A nanobody against an Activator of Hsp90 ATPase homologue 1/2-like C-terminal domain-containing protein

The starting design was a nanobody of 114 residues, modelled against a largely helical patch of this target.

Target sequence: MARNSGTAGNSGAAGYVPSVSEDAVRKATGRGWSEWFVLLDGAGATEWTHAEMARWLKGEQGASAWWSQMVTVEYERARGLRQVHEKADGFAASASKTLPVAVEELHGWWAEAGRRRRWLAAKGITVRKSTAPKSVRMTWSDGSSVNATFFAKGEGKSQVTVDHEKLADAEAVARMKAEWKEALGRLAELVAGGGKGRAARRAAG

Starting nanobody: QVQLVESGGGLVQAGGSLRLSCAASGSISGIYYTGWYRQAPGKQRELVAAIFSGGYTGYADSVKGRFTLSRDNAKNTVYLQMNSLKPEDTAVYYCNVLTLNQYWGQGTQVTVSS

Backbone model:
């Protein structure tokens, strides 16, 4: 509740102690635990999955792969987040694509069912949550989970990362990786063709 | 109540290999990572390898390329394959499961002779 609104020093869980010393994290990353937690709080990280949090730390904050995982774990522990391995091994497929559109427009291509149907052929999808322009979270027809996250990459450019989780096995991972690659390719064609078509129509009329 | 039991330690010549095992006696929920710590005489305990939530497996720089962490879910067991061992790898190795609290094994001695 209000205590989670970026209040410094909120340790969350009673008795929380970092598994790695303050000296170790500071030497390795340049920041102590409380500094990292303030950054994550400010970014709204309590709404993210583990994978999303670790990716943000690596991509946006420049942490190494190892330290992005460690900071994620310690944040989850400090804030009582239940990002647990309920299955022994998770099966997940990931895909990313950078497109020449603003992040708000890219989010709309995912969030609006009419626009989404133009590039994503899959049926039986339920949108669980849409947070513009940051994320769209969907449940796939087989019950698996799809988390799309969006990042601005400069003027008129943005990236989507798809994490398709709770897949049944490695064969499903391979299949979904291929399907997402093709689907994102179709989205890229629509965005590029729409831009050309829009510009051509304006010039003609 | 859940116990972690390590095995596979011992004495080995430099350049040799050992495989450590860590079996859990029951189910553990709320796992953030499962991994291996080590503590050499006179040194602080250090995390050397871990499998994180989401499937990422990572290694400390001192062991990267030589140690491989793997999991056998059917046996509820995690393995640490240690290759190209050096005298500096001599330590007690502890299996660790990180939850909101922690689970520790009793440790297994690894001694690498020159």
């Amino acid at each position: 509740m209000a205590r989670n609104s970026g209040t410094a020093g909120n340790s969350g869980a009673a008795g929380y102690v970092p598994s790695v010393s303050e000296d170790a994290v500071r030497k390795a990353t340049g920041r102590g635990w409380s500094e990292w937690f303030v950054l994550l709080d400010g970014a709204g990280a309590t709404e993210w999955t583990h994978a999303e949090m670790a990716r943000w730390l690596k991509g946006e904050q420049g942490a190494s792969a190892w330290w992005s995982q460690m900071v994620t774990v310690e944040y989850e522990r400090a804030r009582g987040l239940r990002q647990v391995h309920e299955k022994a091994d998770g099966f997940a497929a990931s895909a990313s694509k950078t497109l020449p559109v603003a992040v708000e427009e890219l989010h709309g291509w995912w969030a609006e069912a009419g626009r989404r149907r133009r590039w994503l052929a899959a049926k039986g999808i339920t949108v669980r949550k849409s947070t513009a322009p940051k994320s769209v979270r969907m449940t796939w027809s087989d019950g698996s989970s799809v988390n799309a996250t969006f990042f601005a990459k400069g003027e008129g450019k943005s990236q989507v990362t798809v994490d398709h989780e709770k897949l049944a096995d490695a064969e499903a991972v391979a299949r979904m990786k291929a399907e997402w690659k093709e689907a994102l390719g179709r989205l890229a064609e629509l965005v590029a063709g729409g831009g050309k078509g829009r510009a051509a129509r304006r010039a003609a009329g | 109540q859940v116990q972690l039991v390590e095995s596979g330690g011992g004495l080995v010549q430099a350049g040799g290999s050992l495989r450590l095992s860590c079996a859990a006696s029951g189910s553990i929920s709320g796992i953030y990572y499962t991994g291996w710590y080590r503590q050499a005489p006179g040194k602080q305990r250090e995390l050397v390898a871990a499998i994180f939530s989401g499937g990422y497996t990572g290694y400390a720089d001192s062991v990267k390329g030589r140690f491989t962490l793997s999991r056998d879910n059917a046996k509820n067991t995690v393995y640490l394959q240690m290759n190209s061992l050096k005298p500096e790898d001599t330590a007690v190795y502890y299996c660790n499961v990180l939850t909101l609290n922690q689970y520790w094994g009793q440790g297994t001695q690894v001694t690498v002779s020159s």

Numbering runs sequentially along each chain, without an antibody scheme. All structures and outcomes here were computed, and no affinity was measured.

The binder's F52, in CDR2, lay against target W66, Q69, M70 and V73. Around it, binder L47 and A50 met W66, Y56 covered A65 and Q69, and CDR1's Y32 and Y33 spanned M70 to R77. In CDR3, L98 rested on target S19 and R77, while the backbones of T99 and L100 hydrogen-bonded to R77. Each step edited the best design so far, which we will call the parent.

Step 1. The short version for Y56→K, in CDR2, was likely worse binding. The tyrosine had rested on target A65 and Q69, whereas lysine only grazed Q69, and the binder shifted. A flexible, charged chain probably could not replace the ring's broad face.

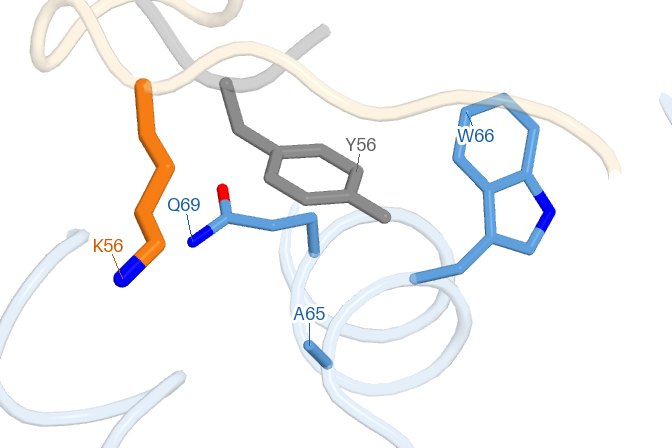
Y56→K beside target A65, W66 and Q69, with the old side chain gray, the new one orange and target residues blue. The close-ups each come from a single predicted structure, whose polar contacts are dashed; the discussion ignores those that don't recur across predictions.

Step 2. Under F52→Y, the predicted interaction with the target was strongly disfavoured. Phenylalanine had fitted against target W66, Q69, M70 and V73, but with tyrosine the binder could not be placed reliably. The only addition was a hydroxyl, which suggests little room or tolerance for a polar group there.

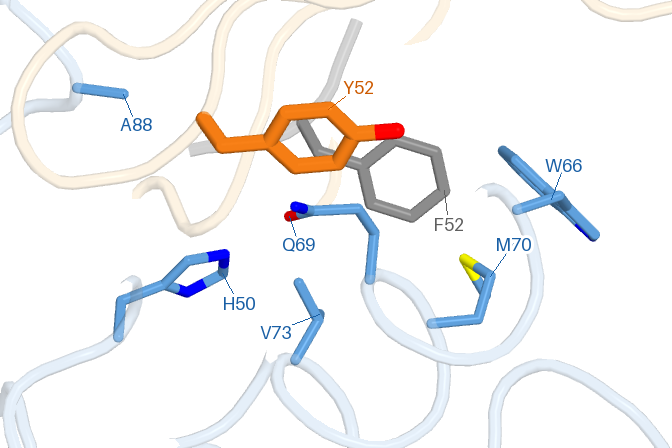
F52→Y among target W66, Q69, M70 and V73.

Step 3. In the calculations, F52→E was predicted to weaken binding greatly. Again no trustworthy pose emerged. Glutamate removed the ring and offered a charge to a mostly nonpolar surface, where shedding its water would presumably be costly.

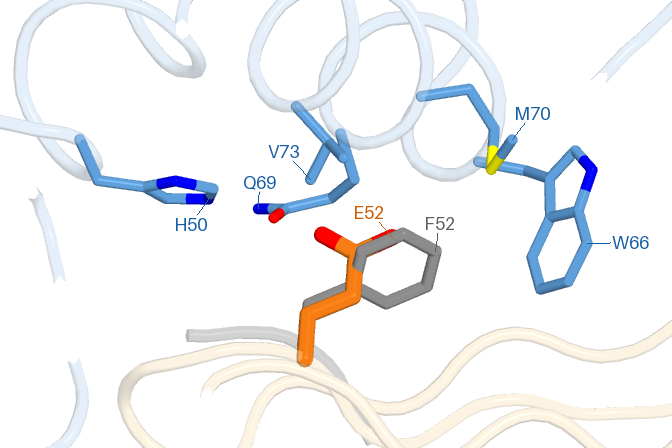
F52→E, laid onto the parent's pose, near target W66, Q69, M70 and V73.

Step 4. Set against the parent, the variant with Y32→T, S53→G and Y59→I was inferior in predicted binding. In CDR1, Y32 had covered target V73, E76 and R77; threonine kept V73 and met R82 as the pose moved. In CDR2, glycine lost serine's faint touch on H50, and position 59 still only brushed W66. Binder Q102 gained target S19. Losing the large ring may have mattered most, but it was not tested alone.

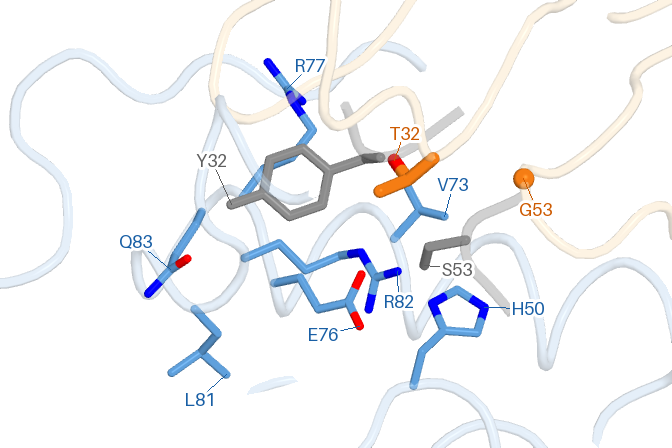
Y32→T and S53→G near target H50, V73, E76, R77 and R82.

Step 5. The variant with Y33→I, S53→Y and T57→I was expected to bind more tightly than the parent. Isoleucine 33 kept the contacts with target M70 and V73, and CDR2 position 57 stayed off the interface. Tyrosine 53 settled against H50, which serine had scarcely reached. That added surface plausibly helped, although the edits shared the credit and binder R71 lost a hydrogen bond to the target's A88 backbone. All three were carried forward.

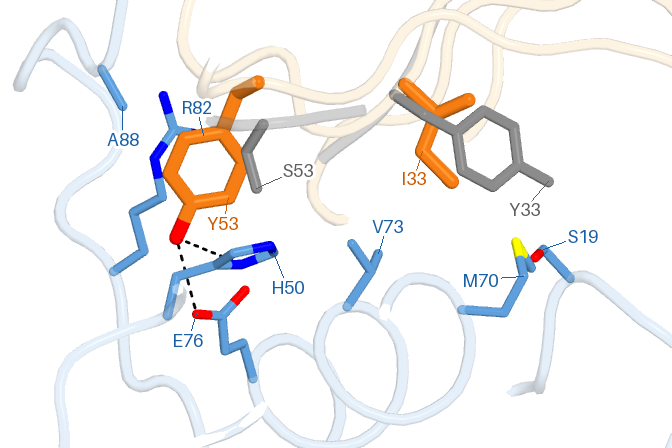
S53→Y and Y33→I near target H50, M70, V73 and E76.

Step 6. G30→A, I31→L and F52→W together marked a large predicted regression from the parent. No dependable pose was found. In CDR1, G30 had only skimmed target R82 and V84, and I31 had no lasting contact. Tryptophan may have been too bulky for the site of F52, though the CDR1 edits could also have disturbed their loop.

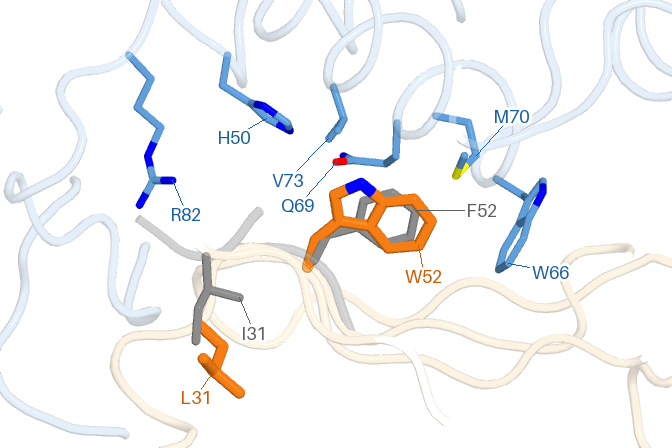
F52→W and I31→L, laid onto the parent's pose, near target W66, M70, V73 and R82.

Step 7. For T34→M, in CDR1, the verdict was likely better binding. Neither residue made steady contact with the target, so the effect appeared indirect, perhaps through packing within the nanobody. The pose adjusted: binder Y32 gained a hydrogen bond to the target's R82 backbone, while I33 left V73. This variant became the parent.

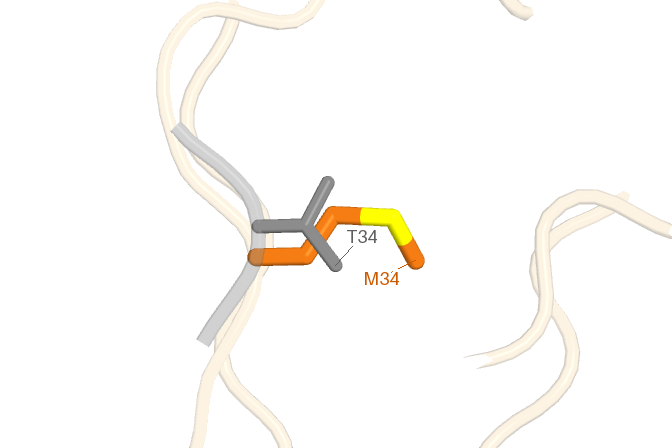
T34→M, with no target residue near enough to be drawn.

Step 8. With F52→I, Y53→I and L100→M, the modelled interaction was heavily disfavoured. Isoleucine 52 no longer reached target V73. The parent's Y53 had hydrogen-bonded to H50 and E76, which an isoleucine side chain cannot do. In CDR3, positions 99 and 100 both lost their backbone bonds to R77, and binder Y32 lost its hold on R77 and its bond to R82. The damage was too widespread to assign to one edit.

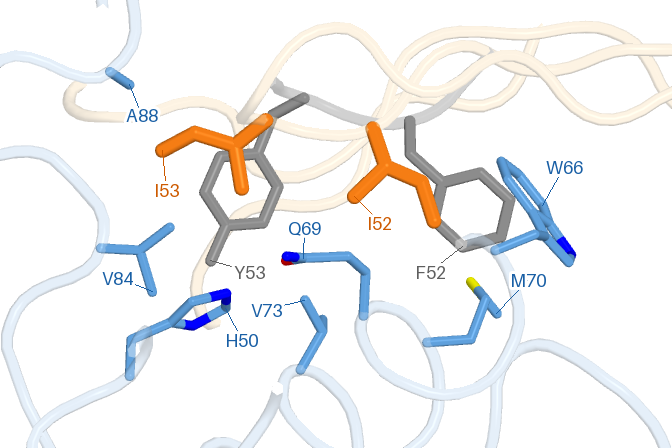
Y53→I and F52→I near target H50, W66, Q69, M70 and V73.

Step 9. F52→I, Y53→H and T99→E were predicted to weaken binding sharply. In a shifted pose, isoleucine 52 retained only target W66 and Q69, and histidine 53 traded H50 and E76 for A88. Glutamate 99 might have paired with R77, but it merely brushed that arginine, and the backbone bond disappeared. New contacts elsewhere, including binder Y37 to target S19, apparently did not compensate.

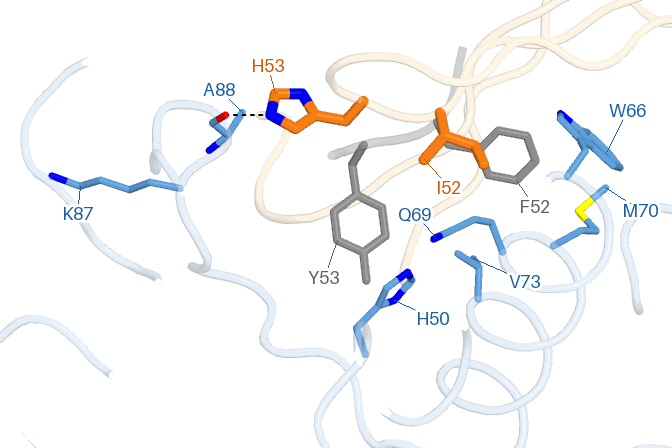
Y53→H and F52→I near target H50, W66, Q69 and A88.

Step 10. Compared with the parent, the I31→M, L98→A and Q102→L variant was far inferior in computed binding. Position 31 stayed clear of the target. In CDR3, alanine 98 kept target R77 but lost S19, while leucine 102 spread from S19 onto V17 and R77. The binder moved, and Y53 lost both hydrogen bonds. Extra contact on one side may have come at the expense of the other.

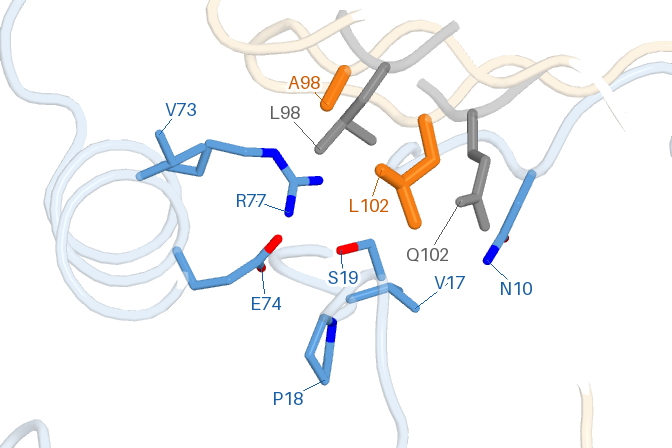
Q102→L and L98→A near target V17, S19 and R77.

Step 11. The variant with Y53→S, L98→R and L100→D was expected to bind much less tightly than the parent. Serine 53 bonded to target R82 in place of H50 and E76, and arginine 98 lost leucine's packing on S19 and R77. Aspartate 100 did form a salt bridge with R77, but the backbone bonds from positions 99 and 100 were gone. One charge pair seemed a poor exchange for those losses.

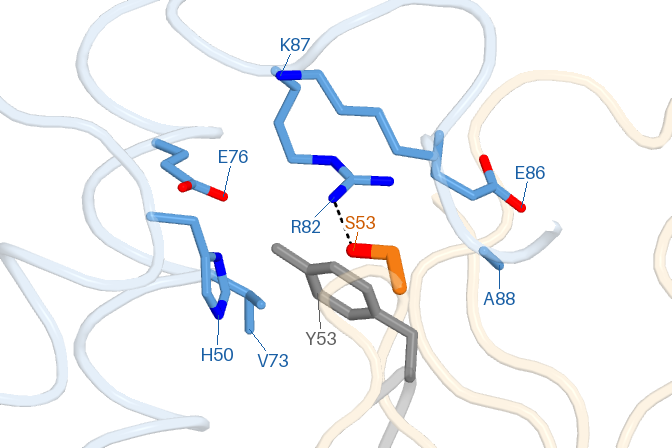
Y53→S near target H50, E76 and R82.

Step 12. I31→L, Y32→I and L98→F amounted to a steep predicted regression. The binder could not be positioned with confidence, so there were no new contacts to read. Binder Y32 and L98 had both leaned on target R77, and reshaping both may have spoiled the fit around it.

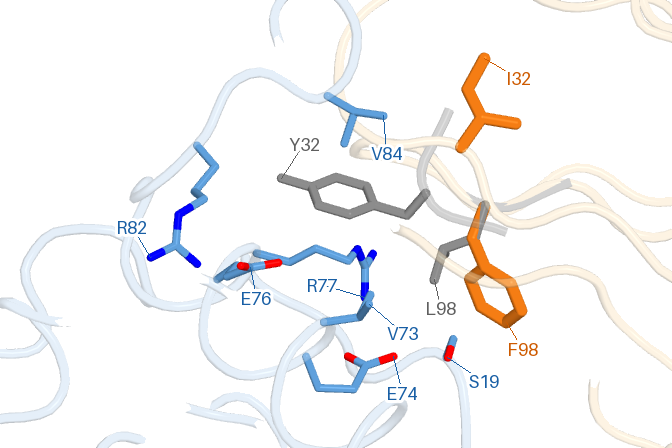
Y32→I and L98→F, laid onto the parent's pose, near target S19, V73, R77 and R82.

Step 13. In short, G54→N, Y56→F and Q102→N likely meant better binding. In CDR2, G54 had made no steady contact, whereas asparagine lay against target H50 and hydrogen-bonded to it and Q69. Phenylalanine 56 kept the ring on A65, W66 and Q69, giving up a bond to the W66 backbone. Asparagine 102 loosened from S19. As the pose shifted, binder I33 regained V73 and Y32 lost its bond to R82. The new amide at 54 was a plausible, unisolated cause of the gain, and all three edits were kept.

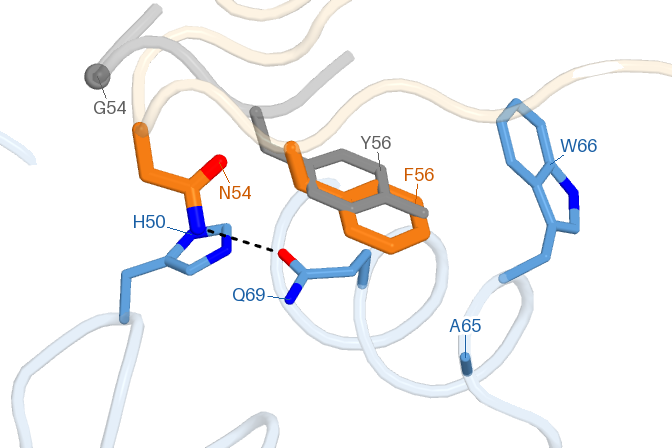
Y56→F and G54→N near target H50, A65, W66 and Q69.

Step 14. Under L98→Q, the computed interaction was strongly disfavoured. Glutamine hydrogen-bonded to target S19 but gave up leucine's packing on S19 and R77, and the pose changed. Because this edit stood alone, it suggested that a nonpolar fit here, perhaps along arginine's hydrocarbon stem, was worth more than the new bond.

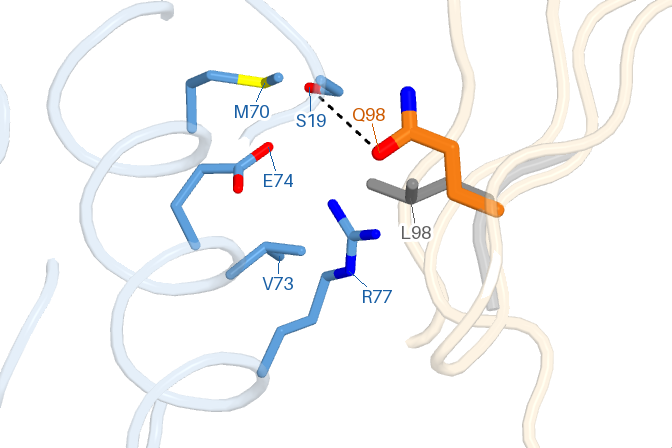
L98→Q near target S19, V73 and R77.

Step 15. The combination of F52→M, F56→L and L100→R was predicted to weaken binding severely. Methionine 52 lost target V73, and leucine 56 lost Q69. Arginine 100 lost the backbone bond to R77 and sat loosely near R77 and R82, where like charges may have repelled. Binder Y32 also came away from the target, despite new contacts by I31 and Y37.

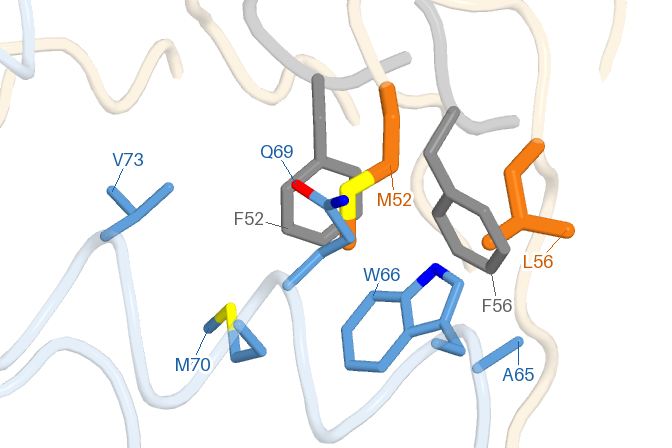
F52→M and F56→L near target A65, W66, Q69, M70 and V73.

Step 16. Measured against the parent in the model, binding of the I33→V, F56→R and Y103→D variant was far inferior. No reliable pose remained. Binder I33 had touched target M70 and V73, while CDR3's Y103 had made no steady contact. Replacing the ring at 56 with a charged chain echoed step 1, but the other edits may have contributed.

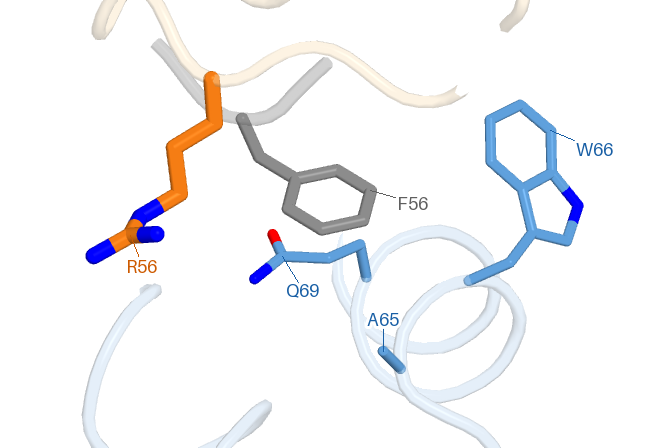
F56→R, laid onto the parent's pose, near target A65, W66 and Q69.

Step 17. The F56→I variant was expected to bind far less tightly than the parent. Isoleucine held target Q69 but lost A65 and W66. The binder shifted, breaking Y53's bonds to H50 and E76 and Y32's contact with R77. Nonpolar character alone was evidently insufficient; the flat ring probably also helped hold the pose.

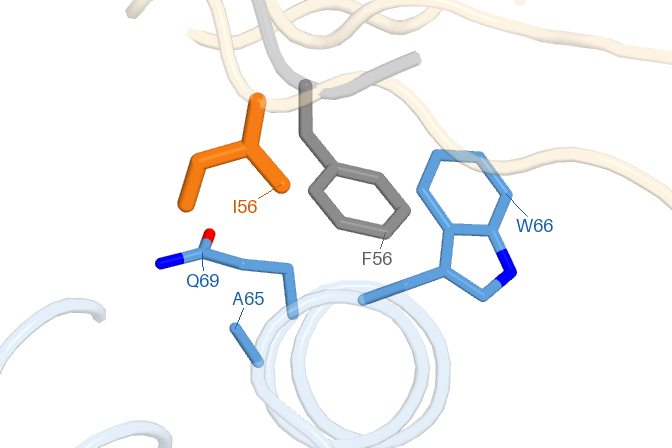
F56→I near target A65, W66 and Q69.

The best design was the one from step 13, carrying Y33→I, T34→M, S53→Y, G54→N, Y56→F, T57→I and Q102→N. Its interface was modelled with confidence, and its predicted binding was far better than that of the start.

Final nanobody: QVQLVESGGGLVQAGGSLRLSCAASGSISGIYIMGWYRQAPGKQRELVAAIFYNGFIGYADSVKGRFTLSRDNAKNTVYLQMNSLKPEDTAVYYCNVLTLNNYWGQGTQVTVSS

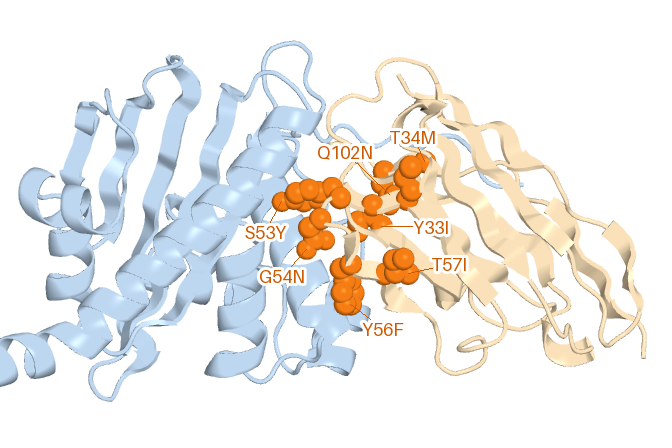
The whole final complex, with the target pale blue, the binder pale orange and side chains that differ from the start as orange spheres.

So what did this target want? The predictions favoured phenylalanine at binder position 52, against target W66, Q69, M70 and V73, with another aromatic ring at 56 over A65, W66 and Q69. Beside them, they favoured side chains that could both pack and hydrogen-bond: Y53 toward target H50 and E76, and N54 toward H50 and Q69, though each arrived with other edits. In CDR1, they favoured Y32 across V73, R77 and R82, a nonpolar residue at 33 and methionine at 34, away from the interface. In CDR3, they favoured leucine at 98, with the backbone of 99 and 100 bonded to target R77.

The predictions argued against every replacement tried for F52, even tyrosine, against charged or aliphatic side chains at 56, and against a polar one at 98. Charges at 99 or 100 appeared only in poorly ranked combinations, each of which lost backbone bonding to R77. A new hydrogen bond or salt bridge was not enough when existing packing was given up with it.